Editing a nanobody against the histidine utilization repressor

The starting design is a nanobody that sits against the histidine utilization repressor of Enterobacteriaceae, using all three CDR loops and part of its framework. The structures and changes in binding described here are computed predictions, not measurements.

Target sequence: MYSSRSRSAPAPFYETVKQDICKKIADGVWQPHDRIPSEAELVAQYGFSRMTINRALRELTDEGWLVRLQGVGTFVAEPKRPVRAV

Starting nanobody: QVQLQESGGGLVQAGGSLRLSCAASGGTSNILIMAWFRQAPGKAREFAAGIMTSNGATDYEDSVKGRFTISRDNAKNTMYLQMNSLKPEDTAVYYCAARRRYRSSSTGTDGYKMYWGKGTQVTVSS

Co-folded model of the target and the binder:
């Protein structure tokens, strides 16, 4: 199940963005259904390129941490029972 | 509390090179990312390049990729931007920025704050 492998020269910063967002969610700074800042706001807040921010958000959405509502924003997803990754 | 001081801006001919410096002081052990943003006349401030302090990994906006190189001297807490093959469209005020981690006493969780320098003018003439 891959349209592209994760080994294609990933931007080094997108992993940092992902970890930081997940930590905010885990620490309760952002709670389920909270709207997170826009891509432009995250660029200014993180000091990363738009491509890096976009990739991080896309991956977190695919992993179930975030929900993107087109034309509305990006929100913290409802917690789900963890599926063990092997 | 982080203080950032840019230097190295100036006037340069198109095709030329310029090296910007940003010295960081005050609480620098918690700086996670240093970056350069730029603001051309009449435009919004835009990300140009960034570097992670922990491992030196870099990120670039497409318009500068291959021409600009960001680097950092850990011993001096100084970040550099080497700008080559400059074009008139690179004319802007260049701002040093630093993202610092802190622990919020009210929530007991980590927070972040961006600190900004005052900027240095780069003018590229044809």
């Amino acid at each position: 199940m891959y349209s592209s492998r994760s080994r294609s020269a990933p931007a080094p910063f997108y992993e940092t963005v992902k970890q930081d967002i997940c930590k905010k969610i885990a620490d309760g700074v952002w709670q389920p259904h909270d709207r997170i800042p826009s891509e432009a706001e995250l660029v200014a807040q993180y000091g990363f390129s738009r491509m890096t921010i976009n990739r991080a958000l896309r991956e977190l959405t695919d992993e179930g941490w975030l929900v993107r509502l087109q034309g509305v924003g990006t929100f913290v997803a409802e917690p789900k029972r963890p599926v063990r990754a092997v | 509390q982080v203080q950032l001081q840019e230097s190295g801006g100036g006037l340069v001919q198109a095709g030329g090179s310029l090296r910007l410096s940003c010295a960081a002081s005050g609480g620098t052990s918690n700086i996670l990312i240093m970056a350069w943003f730029r603001q051309a006349p009449g435009k919004a401030r835009e990300f140009a390049a960034g570097i992670m302090t922990s491992n030196g990994a870099t990120d670039y906006e497409d318009s500068v990729k291959g021409r600009f190189t960001i680097s950092r001297d850990n011993a001096k807490n100084t970040m550099y931007l080497q700008m080559n093959s400059l074009k008139p469209e690179d004319t802007a005020v260049y701002y040093c920025a630093a993202r610092r981690r802190y622990r919020s006493s009210s929530t007991g969780t980590d927070g972040y704050k961006m600190y900004w320098g005052k900027g240095t003018q780069v003018t590229v003439s044809s």

Residues are numbered sequentially along each chain, not by an antibody scheme. The nanobody gathers around the target's G47, F48 and S49 loop. In CDR1, I33 rests on target F48 and A35 on target G47, while framework residues F37 and F47 together cover the loop and target V43 and A44. In CDR2, M52 lies against target F13 and T16, and D59 hydrogen-bonds to target S49 and T52. In CDR3, R99 forms a salt bridge with target D20, close to the like charge of target K24, while Y112 meets target D20 and M114 meets target Q45. This design is the first lead, and an edit carries forward only if its variant replaces the current lead.

1. Will I33L with T58H let the binder engage the target more strongly? No, less strongly, by prediction. In the current lead, binder I33 rests on target F48, and binder T58 only grazes target F13. The variant has no reliable placement on the target, so its contacts cannot show which edit is responsible.

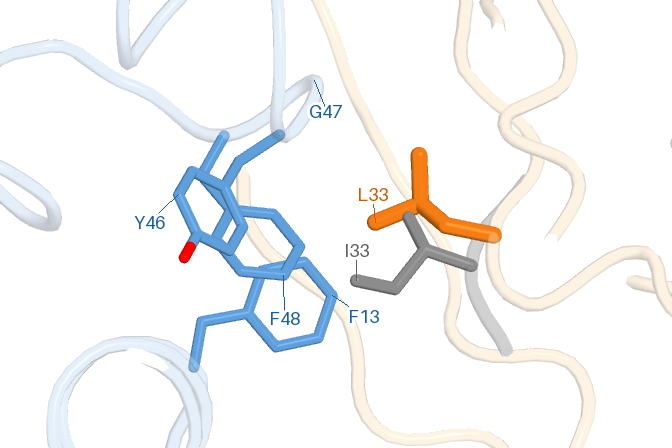
Binder edit I33L beside target F13, Y46, G47 and F48, with the old side chain gray, the new one orange and target residues blue. The close-ups each come from a single predicted structure, whose polar contacts are dashed; some don't hold up in repeat predictions, and the text doesn't count them.

2. Does M52R with Y112L leave predicted binding unchanged? No, it goes up. Binder M52 lies against target F13 and T16. The arginine keeps the F13 contact, reaches target P10, and hydrogen-bonds to target T16 and the backbone of target A11. Binder L112 only brushes target D20, where the tyrosine was packed, and binder A35 eases away from target G47. Arginine's long stem and polar tip plausibly suit this mixed surface, though neither edit is tested alone. Both carry forward.

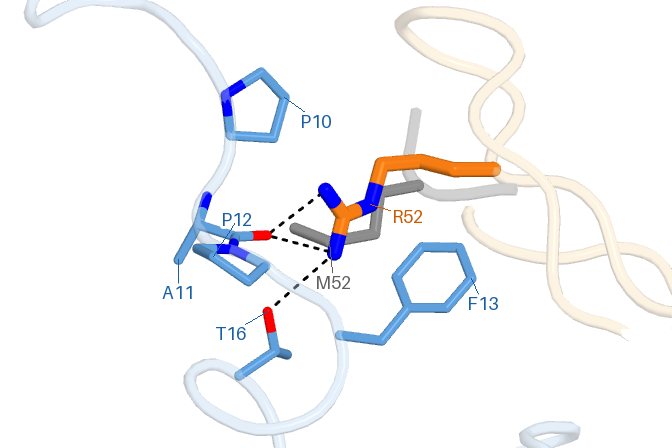
Binder edit M52R with target P10, A11, P12, F13 and T16.

3. In what direction, if any, would I33M move binding to the target? Sharply downward, in the prediction. Binder I33 fits against target G47 and F48, and with methionine there, no dependable complex emerges. Both side chains are hydrophobic, which suggests that isoleucine's compact, branched shape matters against this loop.

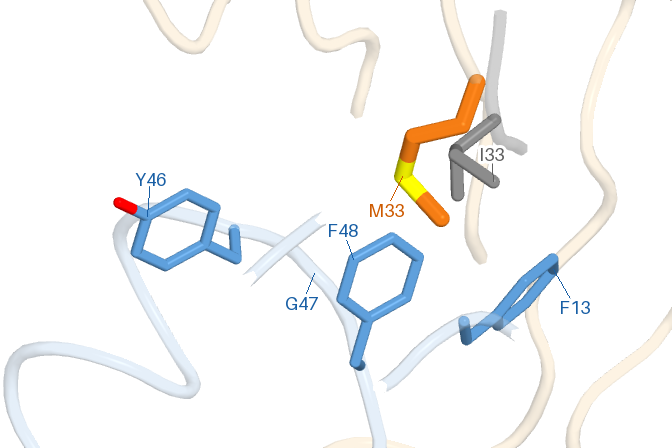
Binder edit I33M with target F13, Y46, G47 and F48.

4. Is there any binding benefit from S54L with A57L? None; the pair is a large predicted liability. In CDR2, S54 skims target P10 and A57 sits on target F13. The leucines offer more hydrophobic surface, but the variant cannot be placed with confidence. One or both may fit poorly at this edge of the site.

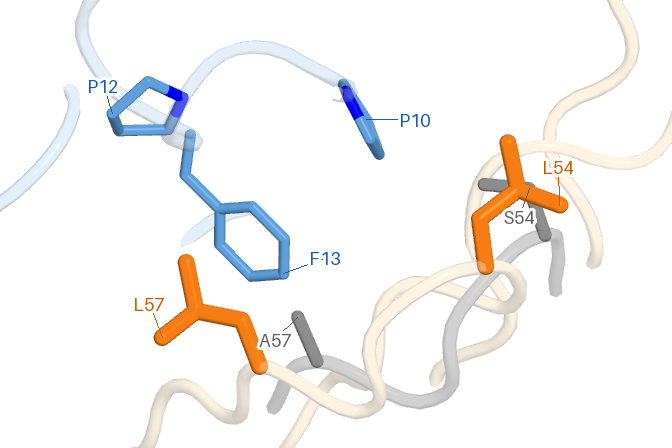
Binder edits S54L and A57L with target P10, P12 and F13.

5. Is the variant with S54I and A57R going to bind the target worse? Yes, it is predicted to be far worse. The same small binder residues, beside target P10 and F13, give way to a branched side chain and a long, charged one, and the pose is again uncertain. Both trials replace binder S54 with something bulky and nonpolar, a possible common cause that neither isolates.

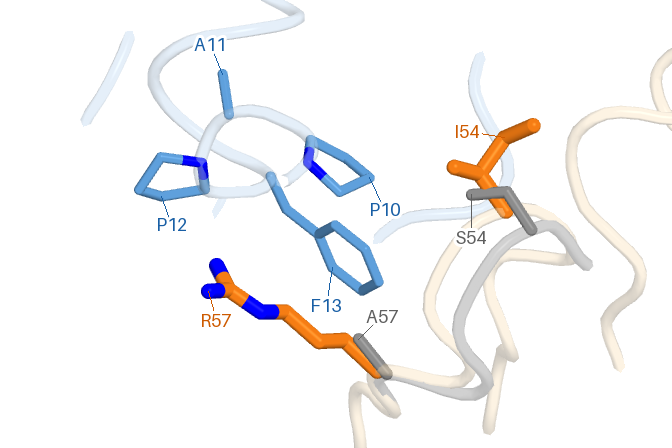
Binder edits S54I and A57R, laid onto the earlier design's pose, with target P10, A11, P12 and F13.

6. Might the A57W variant be expected to bind the target more poorly? No; it should bind better. Binder A57 contacts only target F13, whereas the tryptophan spans target P12 and F13. Its broad, flat ring system is well suited to lying against proline and phenylalanine rings, which probably explains the gain. A57W joins M52R and Y112L in the current lead.

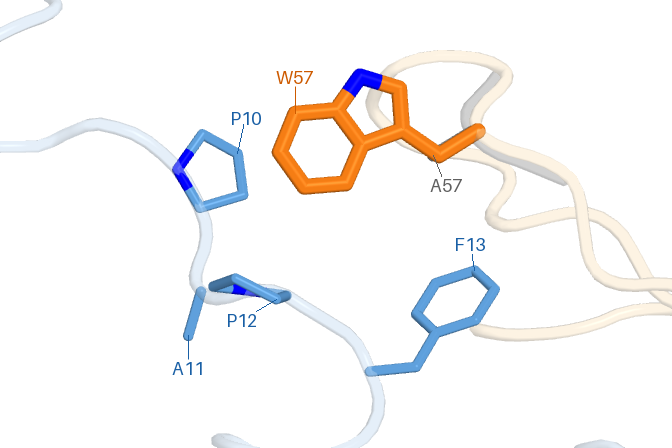
Binder edit A57W with target P10, A11, P12 and F13.

7. Will R52Y let the binder engage the target more strongly? No, far less strongly, as modelled. Binder R52 leans on target F13 and hydrogen-bonds to target T16 and the A11 backbone. The tyrosine variant finds no convincing position. A rigid ring with one hydroxyl probably cannot reach both polar partners as arginine does.

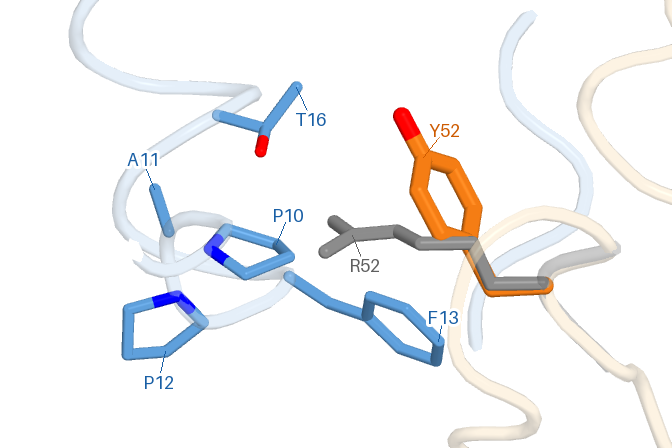
Binder edit R52Y, overlaid on the earlier pose, with target P10, A11, P12, F13 and T16.

8. Does R99N with R103Y leave binding unchanged? No, computed binding drops steeply. In the current lead, binder R99 hydrogen-bonds to the backbone of target Q45 and lies along target Y46, while binder R103 has no lasting target contact. The variant's placement is unresolved. Losing the packing on Y46 could matter, but the edits also remove two positive charges from CDR3.

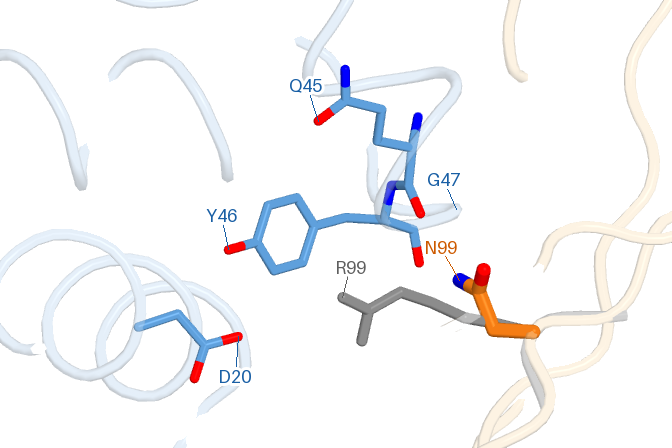
Binder edit R99N, overlaid on the earlier pose, with target D20, Q45, Y46 and G47.

9. In what direction, if any, would I33L with D59N move predicted binding? Far downward. Binder I33 rests on target G47 and F48. Binder D59 touches target F13 and hydrogen-bonds to target T52 and to both the side chain and backbone of target S49. No trustworthy pose shows what replaces these contacts. Asparagine exchanges an accepting oxygen for a donor group, which may upset those bonds, although I33L also features in the loss in trial 1.

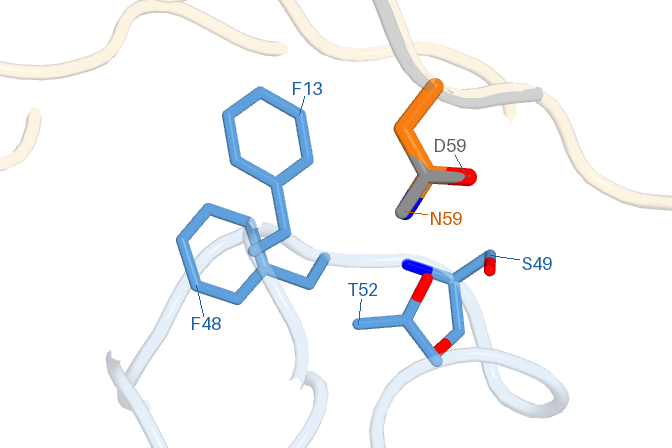
Binder edit D59N, set on the earlier pose, with target F13, F48, S49 and T52.

10. Does any binding benefit come from A35Q? None; it is a severe liability in the prediction. Binder A35 makes only glancing contact with target G47, and the glutamine variant has no well-defined fit. This position usually lies tucked among neighbouring nanobody side chains, so there may be no room for a longer, polar one.

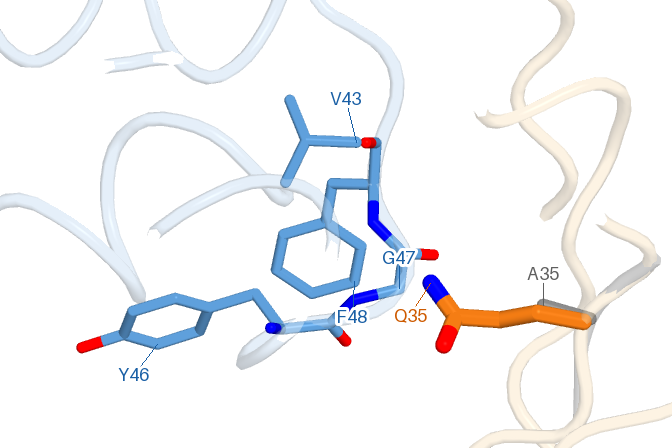
Binder edit A35Q, set on the earlier pose, with target V43, Y46, G47 and F48.

11. Is the variant with R99N alone going to bind the target worse? Yes, far worse, by prediction. The edit removes the arginine that bonds to the backbone of target Q45 and lies on target Y46, and the asparagine's contacts cannot be established. In the current lead, then, R99N is enough to cause a loss like that of trial 8, without R103Y.

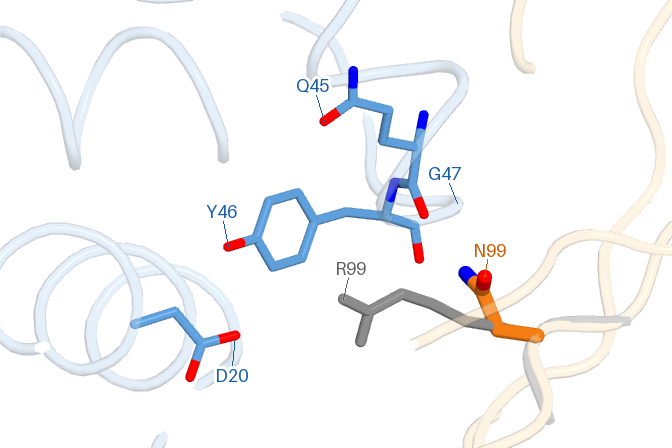
Binder edit R99N, laid onto the earlier pose, beside target D20, Q45, Y46 and G47.

12. Might the W57F variant be expected to bind the target more poorly? Yes, much poorer binding is expected. Binder W57 covers target P12 and F13, while the phenylalanine variant cannot be positioned reliably. An aromatic ring alone seems insufficient. Size is not the whole explanation either, since earlier leads hold a pose with alanine here.

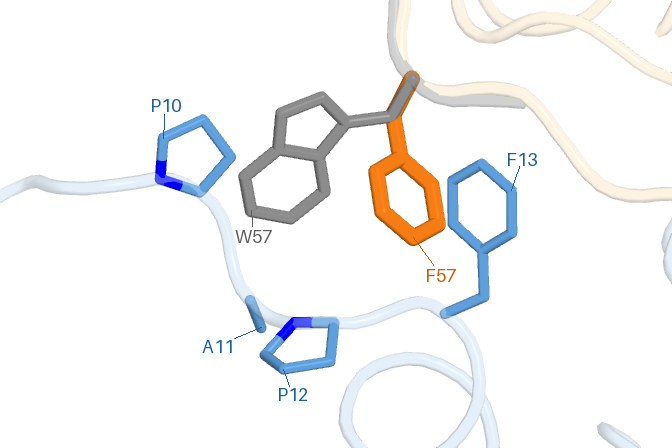
Binder edit W57F, overlaid on the earlier pose, with target P10, A11, P12 and F13.

13. Will D59T with R99F let the binder engage the target more strongly? No, much less strongly, as computed. Binder D59 bonds to target S49 and T52, and binder R99 to the backbone of target Q45. Threonine is shorter and uncharged, and phenylalanine's side chain cannot make such bonds. Either polar attachment may be lost, but the complex is too uncertain to tell.

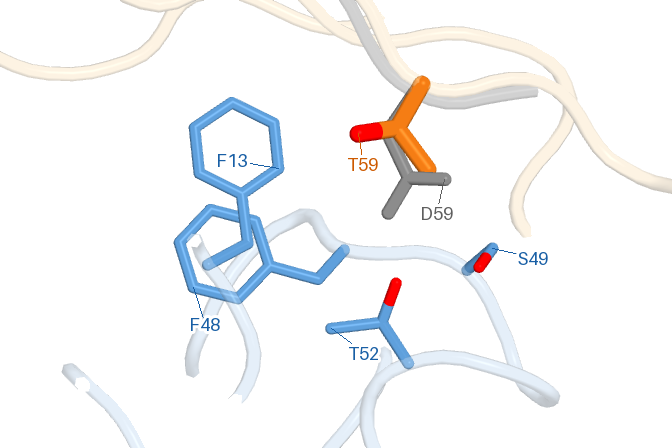
Binder edit D59T, set on the earlier pose, with target F13, F48, S49 and T52.

14. Does R52H with D59E leave binding unchanged? No, predicted binding falls a long way. Binder R52 hydrogen-bonds to target A11 and T16, binder D59 to target S49 and T52, and both touch target F13. The variant settles into no clear arrangement. Histidine may fall short of arginine's partners, and glutamate, despite keeping the charge, may overshoot aspartate's.

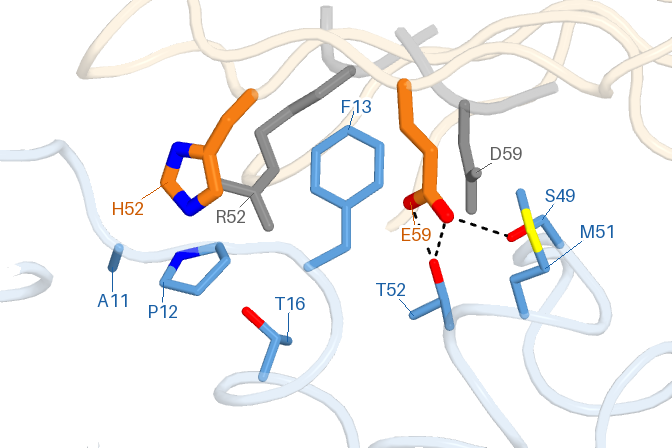
Binder edits R52H and D59E with target A11, P12, F13, T16, S49, M51 and T52.

15. In what direction, if any, would N55W with T58I move binding? Steeply downward, as modelled. Binder N55 and T58 only brush target P10 and F13, respectively, and their replacements yield no credible pose. Such light contacts do not explain the loss. The edits might instead disturb the shape of CDR2.

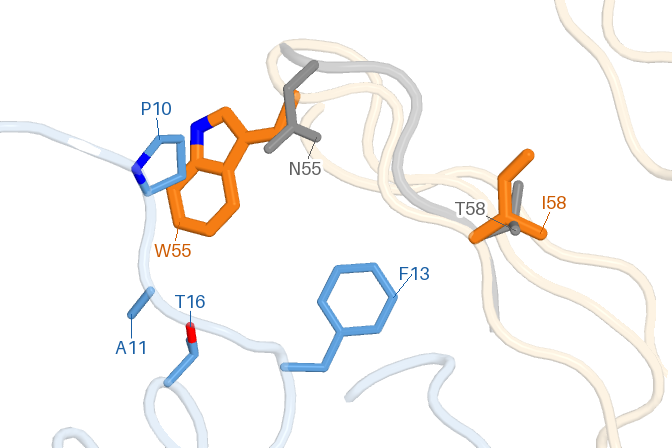
Binder edits N55W and T58I, laid onto the earlier pose, with target P10, A11, F13 and T16.

16. Is there any binding benefit from L32F with R99N? Yes, a large predicted benefit. Binder L32 has no consistent target contact, but F32 packs against target F48. Binder N99 keeps the hydrogen bond to the backbone of target Q45 and replaces arginine's packing on target Y46 with a bond to that residue's backbone. Elsewhere in CDR3, R101 gains a salt bridge with target D20, the D110 backbone bonds to target K24, and L112 settles on target Y46. Binder R52 loses its bond to target T16. Since R99N alone is strongly disfavored in the same lead, L32F makes the difference when asparagine is present, perhaps by supporting a new seating of CDR3. L32F is not tested alone, and both edits carry forward.

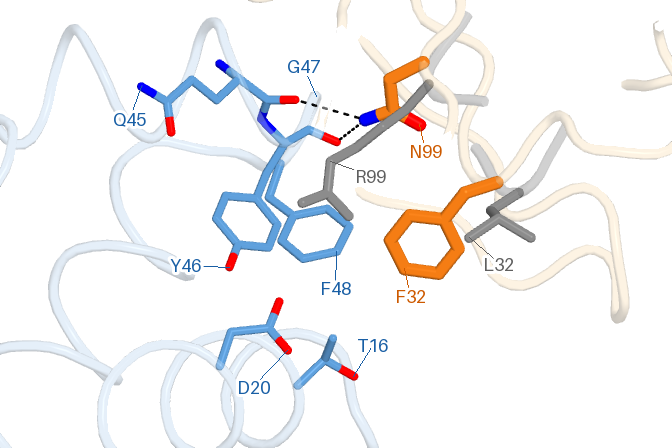
Binder edits L32F and R99N with target T16, D20, Q45, Y46, G47 and F48.

17. Is the variant with N55T and T58S going to bind the target worse? Yes, the prediction is far worse. Binder N55 and T58 still just skim target P10 and F13, yet even these small, polar replacements leave the pose in doubt. The contacts offer no explanation, though together with trial 15 this suggests that at least one position helps shape CDR2.

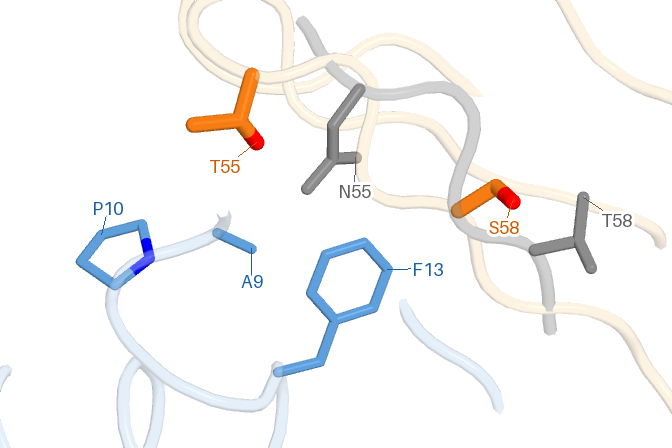
Binder edits N55T and T58S with target A9, P10 and F13.

18. Might the variant with I33A and D59R be expected to bind more poorly? Yes, far poorer binding is expected. Binder I33 now contacts target F13, G47 and F48, and binder D59 retains its bonds to target S49 and T52. Alanine probably leaves a gap, while arginine puts a long, positive donor in place of a short, negative acceptor. No dependable structure emerges, and the two effects cannot be separated.

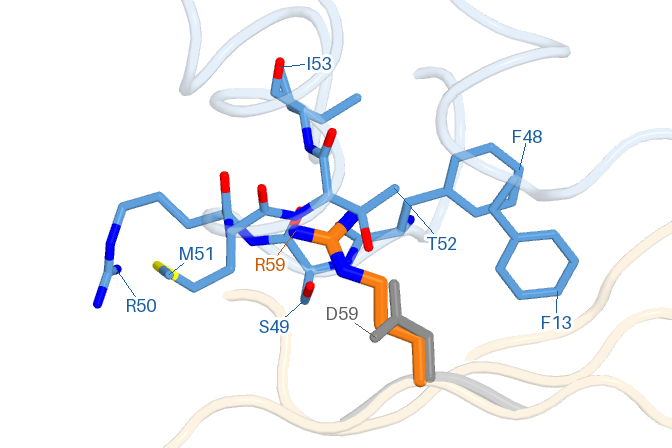
Binder edit D59R, overlaid on the earlier pose, with target F13, F48, S49, R50, M51, T52 and I53.

The best design overall comes from trial 16. It carries L32F, M52R, A57W, R99N and Y112L, has a confidently modelled interface, and is predicted to bind far better than the start.

Final nanobody: QVQLQESGGGLVQAGGSLRLSCAASGGTSNIFIMAWFRQAPGKAREFAAGIRTSNGWTDYEDSVKGRFTISRDNAKNTMYLQMNSLKPEDTAVYYCAANRRYRSSSTGTDGLKMYWGKGTQVTVSS

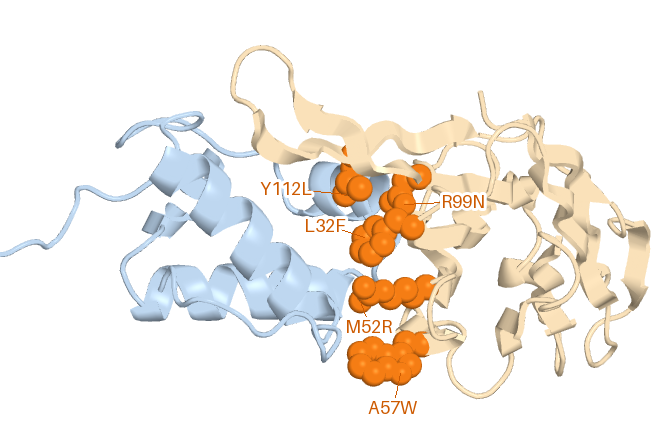
The whole final complex, with the target pale blue, the binder pale orange and side chains that differ from the start as orange spheres.

The predictions favor a binder that surrounds the target's G47 to S49 loop with hydrophobic side chains: aromatic F32, F37 and F47, and branched I33. Around target F13 they favor a broad tryptophan at binder position 57, an arginine at 52 that reaches the target's A11 backbone, and an aspartate at 59 that bonds to target S49 and T52. In CDR3 they favor N99 against the backbone of target Q45 and Y46, but only alongside binder F32, an arrangement in which binder R101 pairs with target D20 and binder L112 rests on target Y46.

They disfavor the single binder edits I33M, A35Q, R52Y and W57F, as well as R99N without L32F. Every variant that alters binder S54, N55, T58 or D59 also fares worse, though always with a second edit present, so those residues are best kept even where their contact with the target looks slight.